The surface this binder covered was a patchwork of strands, loops and helices, where greasy side chains lay among charged and polar ones. It belonged to a DUF3783 domain-containing protein from Monoglobus pectinilyticus, and the design facing it was a 63-residue minibinder. All structures and binding effects here were computed, and none should be taken as an experimental finding.

Target sequence: MKPIILLYNVKEEKYNRMKPVLGLMGIKVKLVDNGSLGDKVEYIAWPEEYANEKEPAVLYSNDIDFEFMLLCGLSKSDLDKVLNFMKKNKISISAKAMLTDTNRRWSFIKLIHEIDAERKAISGKNI

Starting binder: MIIEEIKKNYRLILIYELEDGVIIVLFYKDGSKDIIKLKFNKDGLILPELEEDEKYYLFIFFD

Predicted structure:
């Protein structure tokens, strides 16, 4: 699968800075809108490959308060390049996750709620 | 260690930024978790020195 980063609830200026640079690295960057939250994450990432998994469009409201970045199909080299680029350019997105074989089959809304729950559990402890 | 006996069974993989690196938290489907700490260098992230089995797991989930 081609490497792609999905951004949700991320400020447009960060998207505009990330897309062209990561595109030169062969990494696609895509904004996820509220109309897609009911879709399976793998369909959002690779709609041509998973066209049979399209769900009916349902508008969800955003109920999370953090920017979210999902890394899909990145190699270790890709991950190193992306995180280093963001650090050097002072682009911060507080919630970052990688797509897994389990969560790629979830709806995007389920994914962000699972991440929100884990983030809240960790915020009561110093990492 | 036999490759076909190693399974990636992650519910979530979260990345937390540190000043000089990242923490990766691996949440397994059974409710257990592992924590990996990686350090930045001038060329990118470096992996810590790990036992062979730990290095192999990192390779598998970064494919």
């Amino acid at each position: 699968m081609k490497p792609i980063i999905l951004l949700y609830n991320v400020k447009e200026e960060k998207y505009n800075r990330m897309k062209p640079v990561l595109g030169l690295m062969g990494i696609k960057v895509k904004l996820v809108d509220n109309g897609s939250l009911g879709d399976k994450v793998e369909y959002i990432a690779w709609p041509e490959e998973y066209a049979n998994e399209k769900e009916p469009a349902v508008l969800y409201s955003n109920d999370i308060d953090f920017e979210f970045m999902l890394l899909c199909g990145l190699s270790k080299s890709d991950l190193d390049k992306v995180l280093n680029f963001m650090k050097k350019n002072k682009i911060s997105i507080s919630a970052k996750a990688m797509l897994t074989d389990t969560n790629r089959r979830w709806s995007f809304i389920k994914l962000i709620h699972e991440i929100d729950a884990e983030r809240k559990a960790i915020s009561g402890k110093n990492i | 260690m036999i490759i076909e006996e190693i399974k990636k069974n992650y519910r979530l993989i979260l990345i937390y930024e540190l000043e000089d690196g990242v923490i990766i938290v691996l949440f397994y489907k059974d409710g257990s978790k592992d924590i990996i700490k990686l350090k930045f260098n001038k060329d990118g992230l470096i992996l810590p020195e790990l036992e062979e089995d730990e290095k192999y797991y990192l390779f598998i989930f970064f494919d």

Each variant was built on the working design, the best one up to that point, and compared with it. Below, residues numbered up to 63 are the binder's, and higher numbers are the target's.

## Histidine at 11

The variant with histidine in place of Arg11 was predicted to bind the target worse. From the binder's first strand, arginine had formed salt bridges with the target's Glu114 and Glu118. Histidine kept the backbone hydrogen bond to Asn103 and the contact with Trp106, but lost both bridges. It was probably too short, and too rarely charged, to serve that acidic pair. Arginine stayed.

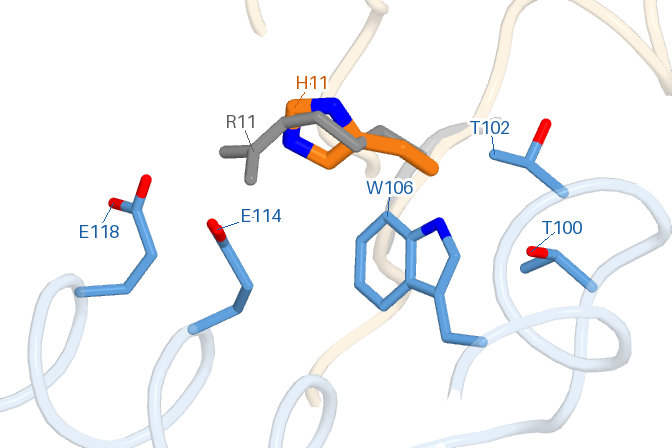
Histidine (orange) in place of Arg11 (gray), with the target's Thr100, Thr102, Trp106, Glu114 and Glu118 in blue. In every panel, a dashed line is a polar contact in that particular model; the description keeps to bonds found in a majority of the models.

## Glutamine at 10

Glutamine in place of Tyr10 seemed not to matter for predicted binding. This loop tyrosine had rested against the target's Thr100 and made backbone hydrogen bonds to Thr100 and Thr102. Glutamine kept only the bond to Thr100, suggesting that the ring added little. The change was not carried forward.

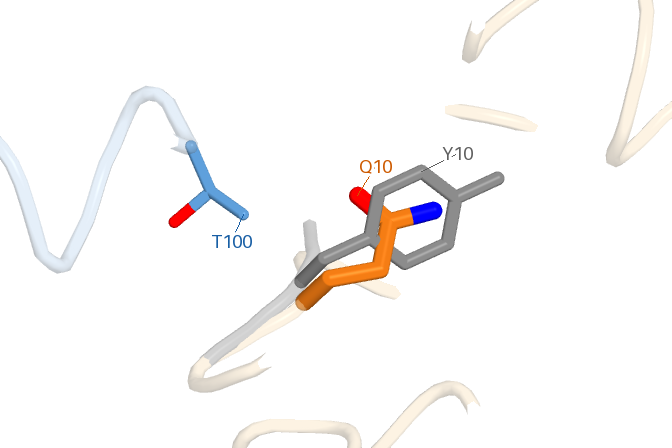
Glutamine in place of Tyr10, beside the target's Thr100.

## Alanine at 14

With alanine in place of Leu14, modelled engagement with the target likely faded. Leucine had reached from the first strand to the target's Ala97 and Ile115. The variant could not be placed reliably, but a lone methyl group would plausibly leave that nonpolar spot underfilled. Leucine remained.

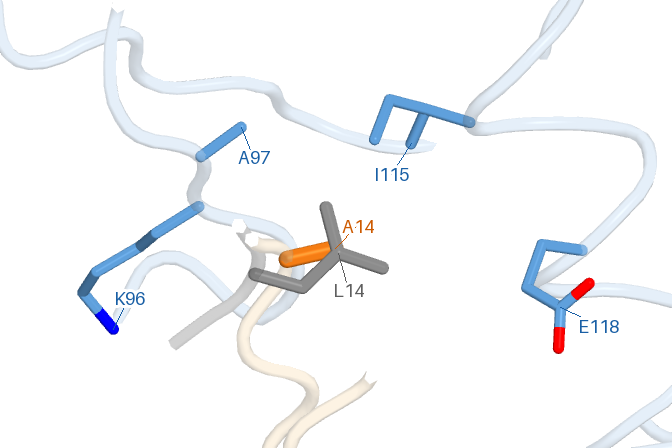
Alanine in place of Leu14, with the target's Lys96, Ala97, Ile115 and Glu118.

## Alanines at 12 and 13

The variant with alanines in place of Leu12 and Ile13 was predicted to bind far worse and was dropped. Leu12 had lain against the target's Trp106, Glu114 and Glu118. Its strand neighbour Ile13 had touched Met98 and Thr100 while pairing backbones with Met98. No dependable pose emerged. Lost side-chain packing is a reasonable explanation, though neither change can be blamed separately.

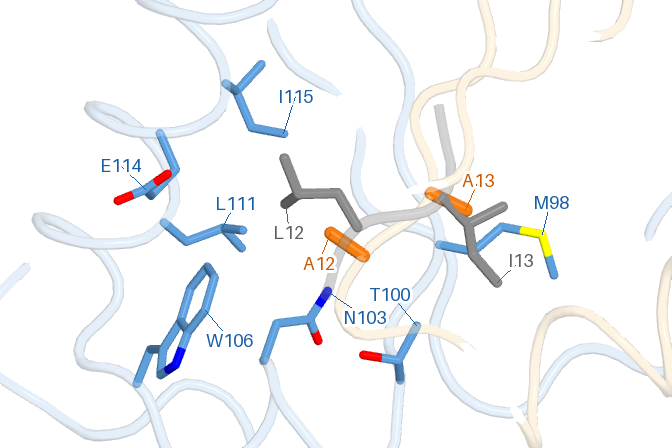
Alanines in place of Leu12 and Ile13, near target residues including Met98, Thr100, Trp106 and Glu114.

## Tryptophan at 24, aspartate at 62

Tryptophan in place of Ile24, together with aspartate in place of Phe62, seemed to hurt predicted binding badly. Ile24, in the second strand, had no consistent target contact, while Phe62, in the second helix, had leaned on the target's Lys76 and Leu79. The variant's placement was uncertain. Tryptophan might have crowded the binder's fold, or aspartate might have put charge against a greasy surface. Neither was kept.

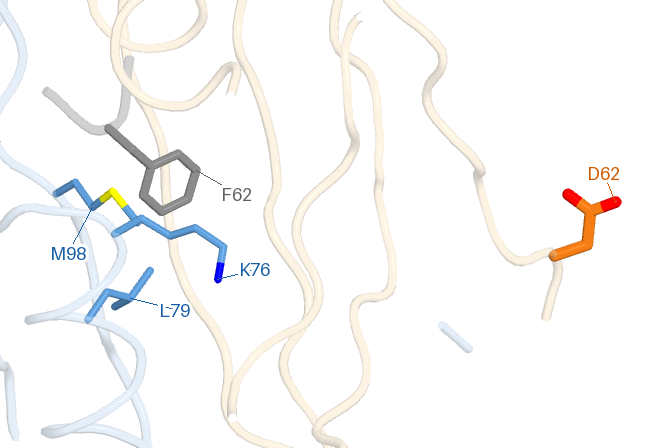
Aspartate in place of Phe62, with the variant laid onto the earlier design's pose near the target's Lys76, Leu79 and Met98.

## Phenylalanine at 16

With phenylalanine in place of Tyr16, computed engagement likely fell sharply. This first-strand tyrosine had packed against the target's Ile122, and the change removed only its hydroxyl group. No hydrogen bond to the target had been seen for that group, and the variant gave no trustworthy pose, so the contacts leave the loss unexplained. Tyrosine stayed.

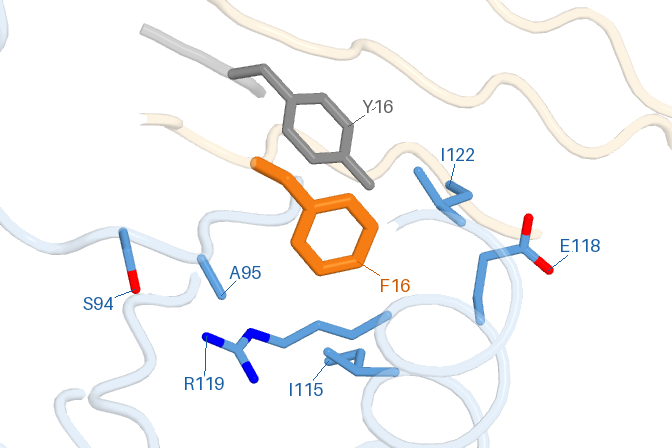
Phenylalanine in place of Tyr16, among target residues including Ile115, Glu118, Arg119 and Ile122.

## Tyrosine at 15

The variant with tyrosine in place of Ile15 was expected to bind far worse and was set aside. Isoleucine had paired its backbone with the target's Lys96 and tucked its side chain against Lys96 and Met98. Its compact, branched shape suits a strand, and a long aromatic side chain may not have fitted there. Without a reliable pose, that remains an inference.

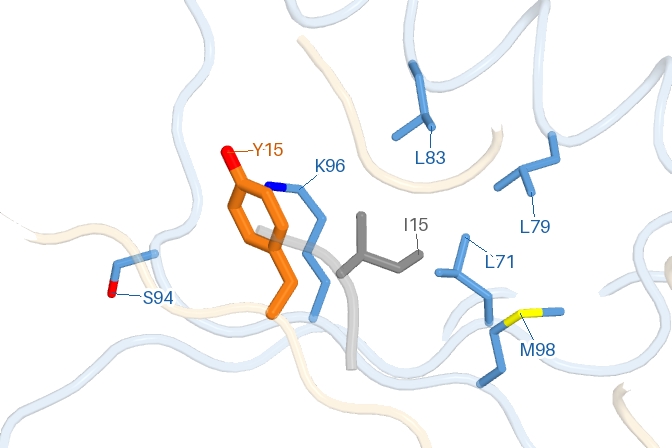
Tyrosine in place of Ile15, near target residues including Leu71, Leu79, Leu83, Lys96 and Met98.

## Tryptophan at 40

Tryptophan in place of Phe40 seemed to help predicted binding. From the third strand, phenylalanine had met Leu83 and Lys87 on a target helix. Tryptophan lay across Asp80, Leu83 and Asn84, while the binder's Leu45 traded its packing against Asp80 for a backbone hydrogen bond to Lys76. A broader ring with a polar nitrogen plausibly suited this partly greasy, partly polar helix face. Trp40 joined the working design.

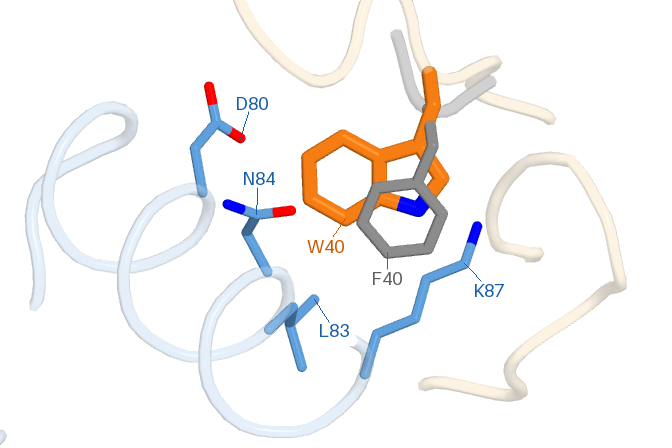
Tryptophan in place of Phe40, with the target's Asp80, Leu83, Asn84 and Lys87.

## Phenylalanine at 14

With phenylalanine in place of Leu14, modelled engagement likely dropped steeply. The ring kept leucine's contact with the target's Ile115, lost Ala97, and reached Ala95, Lys96 and Ile122. Touching more of the target did not make a better fit. Since alanine had also fared poorly, this spot seemed to need something of leucine's size and shape, and leucine was retained.

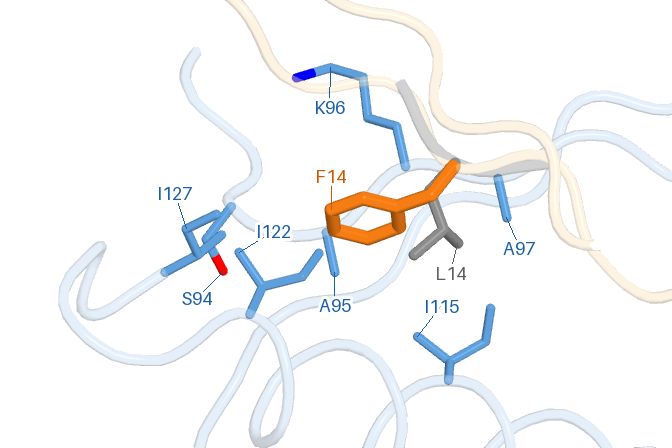
Phenylalanine in place of Leu14, among target residues including Ala95, Lys96, Ala97, Ile115 and Ile122.

## Isoleucine at 40

The variant with isoleucine in place of Trp40 was predicted to bind worse. Where tryptophan had covered the target's Asp80, Leu83 and Asn84, isoleucine only grazed the last two. Being hydrophobic was apparently not enough without the reach and flat face of a large ring. Tryptophan stayed.

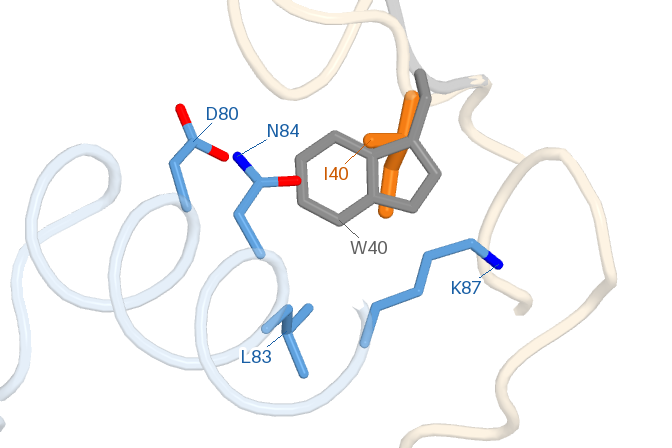
Isoleucine in place of Trp40, with the target's Asp80, Leu83, Asn84 and Lys87.

## Isoleucine at 17

Isoleucine in place of Glu17 seemed to make little difference to computed binding. This first-strand glutamate had formed a salt bridge with the target's Lys96. Isoleucine gave that up but nestled against Leu83, Lys87 and Lys96, and the binder's Ile15 and Val22 also met Leu83. New packing may have offset the lost charge pair. The working design kept glutamate.

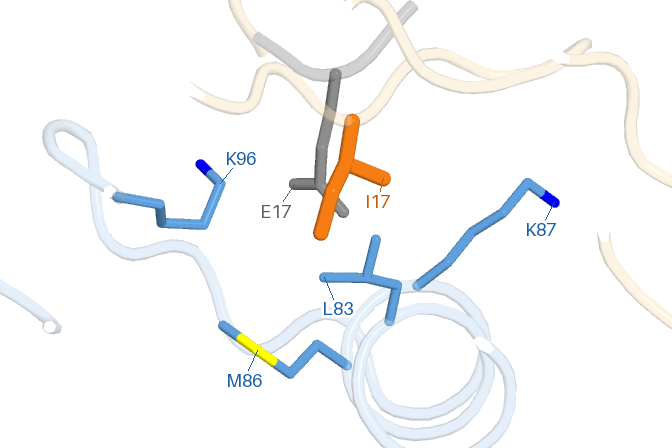
Isoleucine in place of Glu17, with the target's Leu83, Met86, Lys87 and Lys96.

## Lysine at 44

With lysine in place of Gly44, predicted engagement likely intensified. Before and after, this fourth-strand position only brushed the target's Asp80, so no new contact explains the gain. A positive charge near that acid may have helped, although no salt bridge appeared. Lys44 was carried forward.

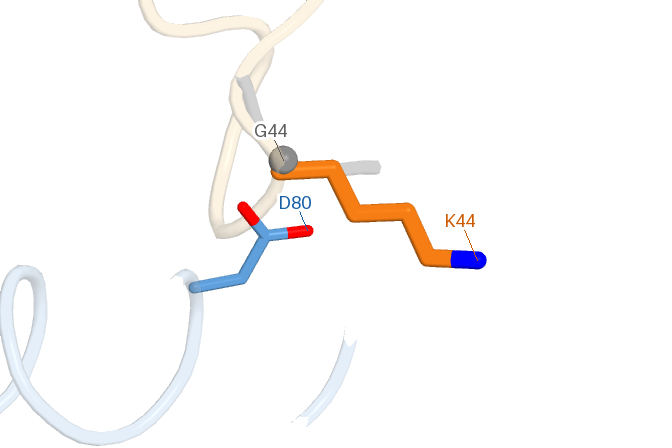
Lysine in place of Gly44, near the target's Asp80.

## Isoleucine at 7, leucine at 24

The variant with isoleucine in place of Lys7 and leucine in place of Ile24 was predicted to bind better. In the first helix, Lys7 had only skimmed the target's Asp101, whereas Ile7 shared a backbone-to-backbone hydrogen bond with it. Position 24 lost a faint contact with Met98.

Elsewhere, Arg11 gained a backbone hydrogen bond to Thr100 and contact with Thr102, and Ile15 reached Leu71. This suggests that the binder settled more snugly along the target's loop and strands. Neither change was tested alone, and both entered the working design.

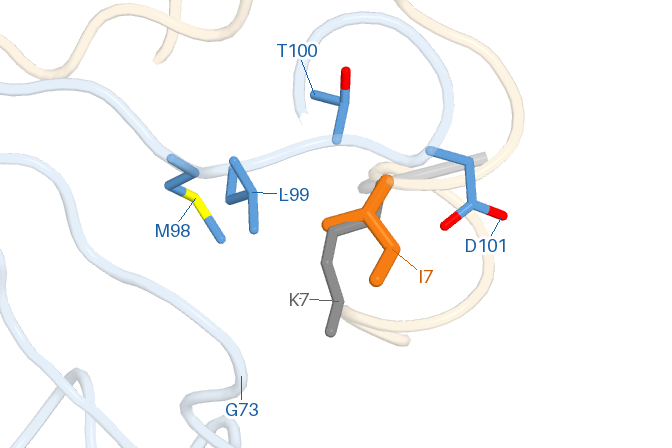
Isoleucine in place of Lys7, with the target's Gly73, Met98, Leu99, Thr100 and Asp101.

## Glutamate at 60

Glutamate in place of Ile60 seemed not to affect modelled binding. In the second helix, isoleucine had scarcely reached the target's Asn126, and glutamate made no lasting target contact. The binder's Phe27 picked up Ile122. Position 60 probably lay too far out for the new charge to matter, and the change was not adopted.

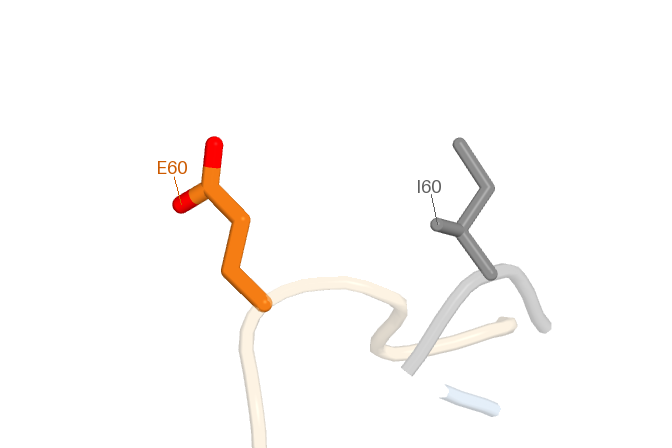
Glutamate in place of Ile60, with the old binder laid onto the new pose and no target residue close enough to draw.

## Histidine at 12

With histidine in place of Leu12, computed engagement likely weakened. In the working design, leucine sat against the target's Trp106, Glu114, Ile115 and Glu118. Histidine gained a hydrogen bond to Asn103 but lost Glu114, and the binder's Ile3 and Lys29 lost touch with Met98 and Thr102, respectively. The new bond apparently did not repay the cost of putting a polar ring beside Trp106 and Ile115. Leucine stayed.

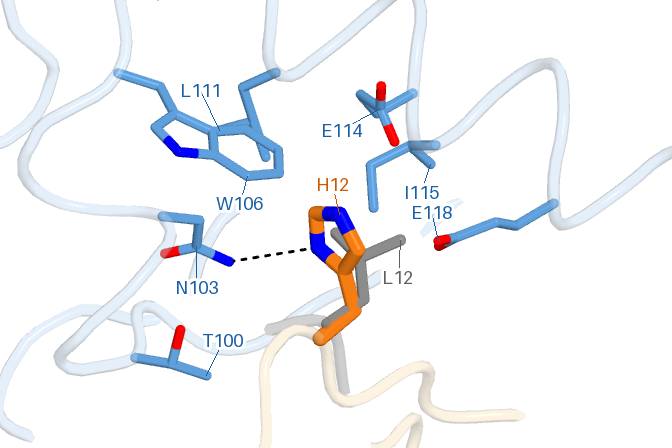
Histidine in place of Leu12, among target residues including Asn103, Trp106, Glu114, Ile115 and Glu118.

## Glutamine at 45

The variant with glutamine in place of Leu45 was predicted to bind far worse and was discarded. From the fourth strand, leucine had made backbone hydrogen bonds to the target's Lys76 and Asp80. Glutamine held no stable contact, and Trp40 lost Asn84 and Lys87 while gaining Leu79. Glutamine has the same backbone atoms, so leucine's side chain may have been holding this part of the binder in position.

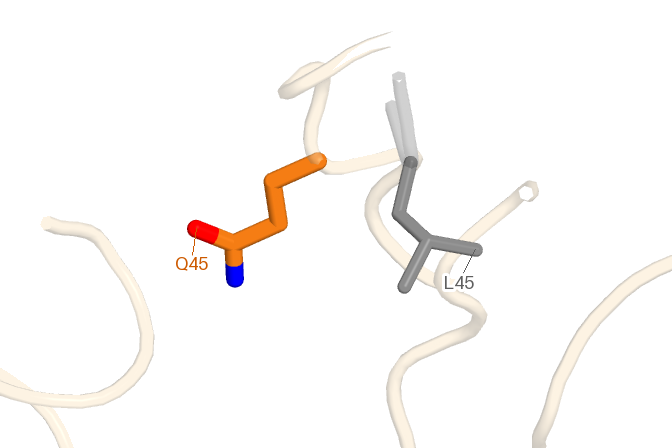
Glutamine in place of Leu45, with the old binder laid onto the new pose and no target residue near enough to show.

## Histidine at 12, arginine at 61

Histidine in place of Leu12, combined with arginine in place of Phe61, seemed to hurt predicted binding severely. Histidine again bonded to the target's Asn103, but now lost leucine's contacts with both Glu114 and Glu118. In the second helix, Phe61 had rested on Asn126 and made a backbone hydrogen bond to it, and arginine did neither. Histidine alone had cost less, so arginine probably added to the damage. Both changes were dropped.

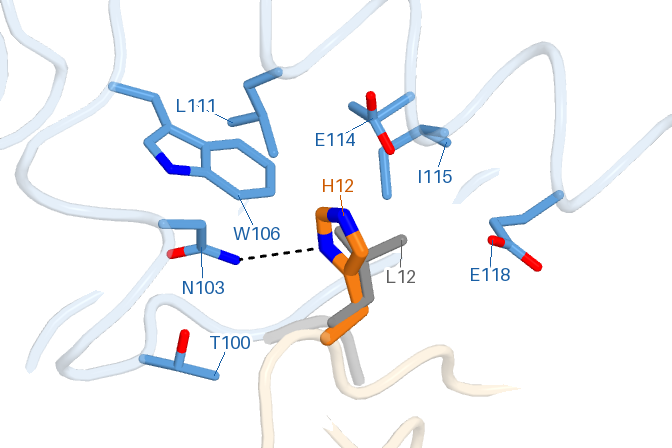
Histidine in place of Leu12 in the double variant, near target residues including Asn103, Trp106 and Ile115.

## Phenylalanine at 12

With phenylalanine in place of Leu12, modelled engagement likely faded. The ring met the same target residues as leucine: Trp106, Glu114, Ile115 and Glu118. However, the binder's Arg11 and Lys29 both lost contact with Thr102, hinting that the extra bulk nudged the binder away from that loop. Leucine was kept.

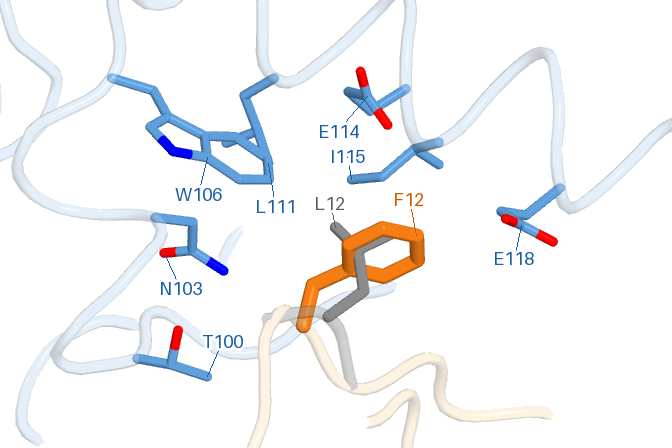
Phenylalanine in place of Leu12, among target residues including Trp106, Glu114, Ile115 and Glu118.

## The final design

The best design overall carried isoleucine in place of Lys7, leucine in place of Ile24, tryptophan in place of Phe40 and lysine in place of Gly44. It was predicted to bind far better than the starting binder, and its interface was modelled with confidence.

Final binder: MIIEEIIKNYRLILIYELEDGVILVLFYKDGSKDIIKLKWNKDKLILPELEEDEKYYLFIFFD

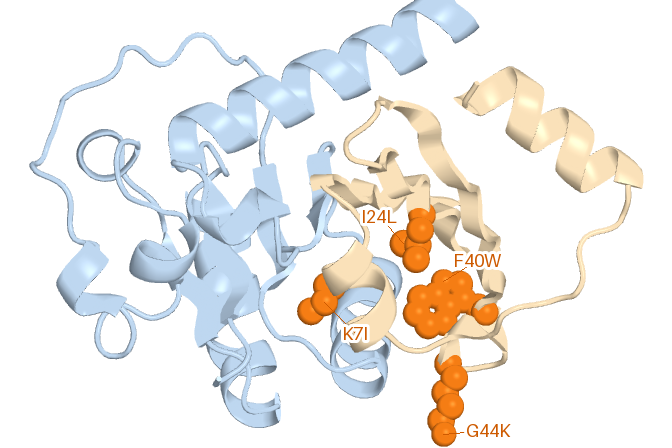
The whole final complex, with the target in pale blue, the binder in pale orange and the side chains that differ from the start as orange spheres.

## What this target wants

The predictions favored a binder strand that paired with the target's backbone at Lys96 and Met98, here through Ile15 and Ile13. Along it, they preferred arginine at 11, long and charged enough to bridge to Glu114 and Glu118, and medium-sized hydrophobic side chains from 12 to 15. Tyrosine at 16 was strongly preferred over phenylalanine, for reasons that stayed unclear.

Against the target helix bearing Asp80 and Leu83, they favored a broad tryptophan ring at 40, lysine over glycine at 44, and leucine at 45. Ile7 and Leu24 were favored as a pair, and Phe61 appeared worth keeping. Positions 10, 17 and 60 each tolerated the one substitute tried.

The predictions argued against the rings tried at 11, 12, 14 and 15, against trimming the strand's hydrophobic side chains to alanine, and against isoleucine at 40 or polar glutamine at 45. They also disfavored tryptophan at 24 combined with aspartate at 62. Extra bulk was rewarded on the helix face at 40, while along the paired strand the predictions favored side chains of the size already there.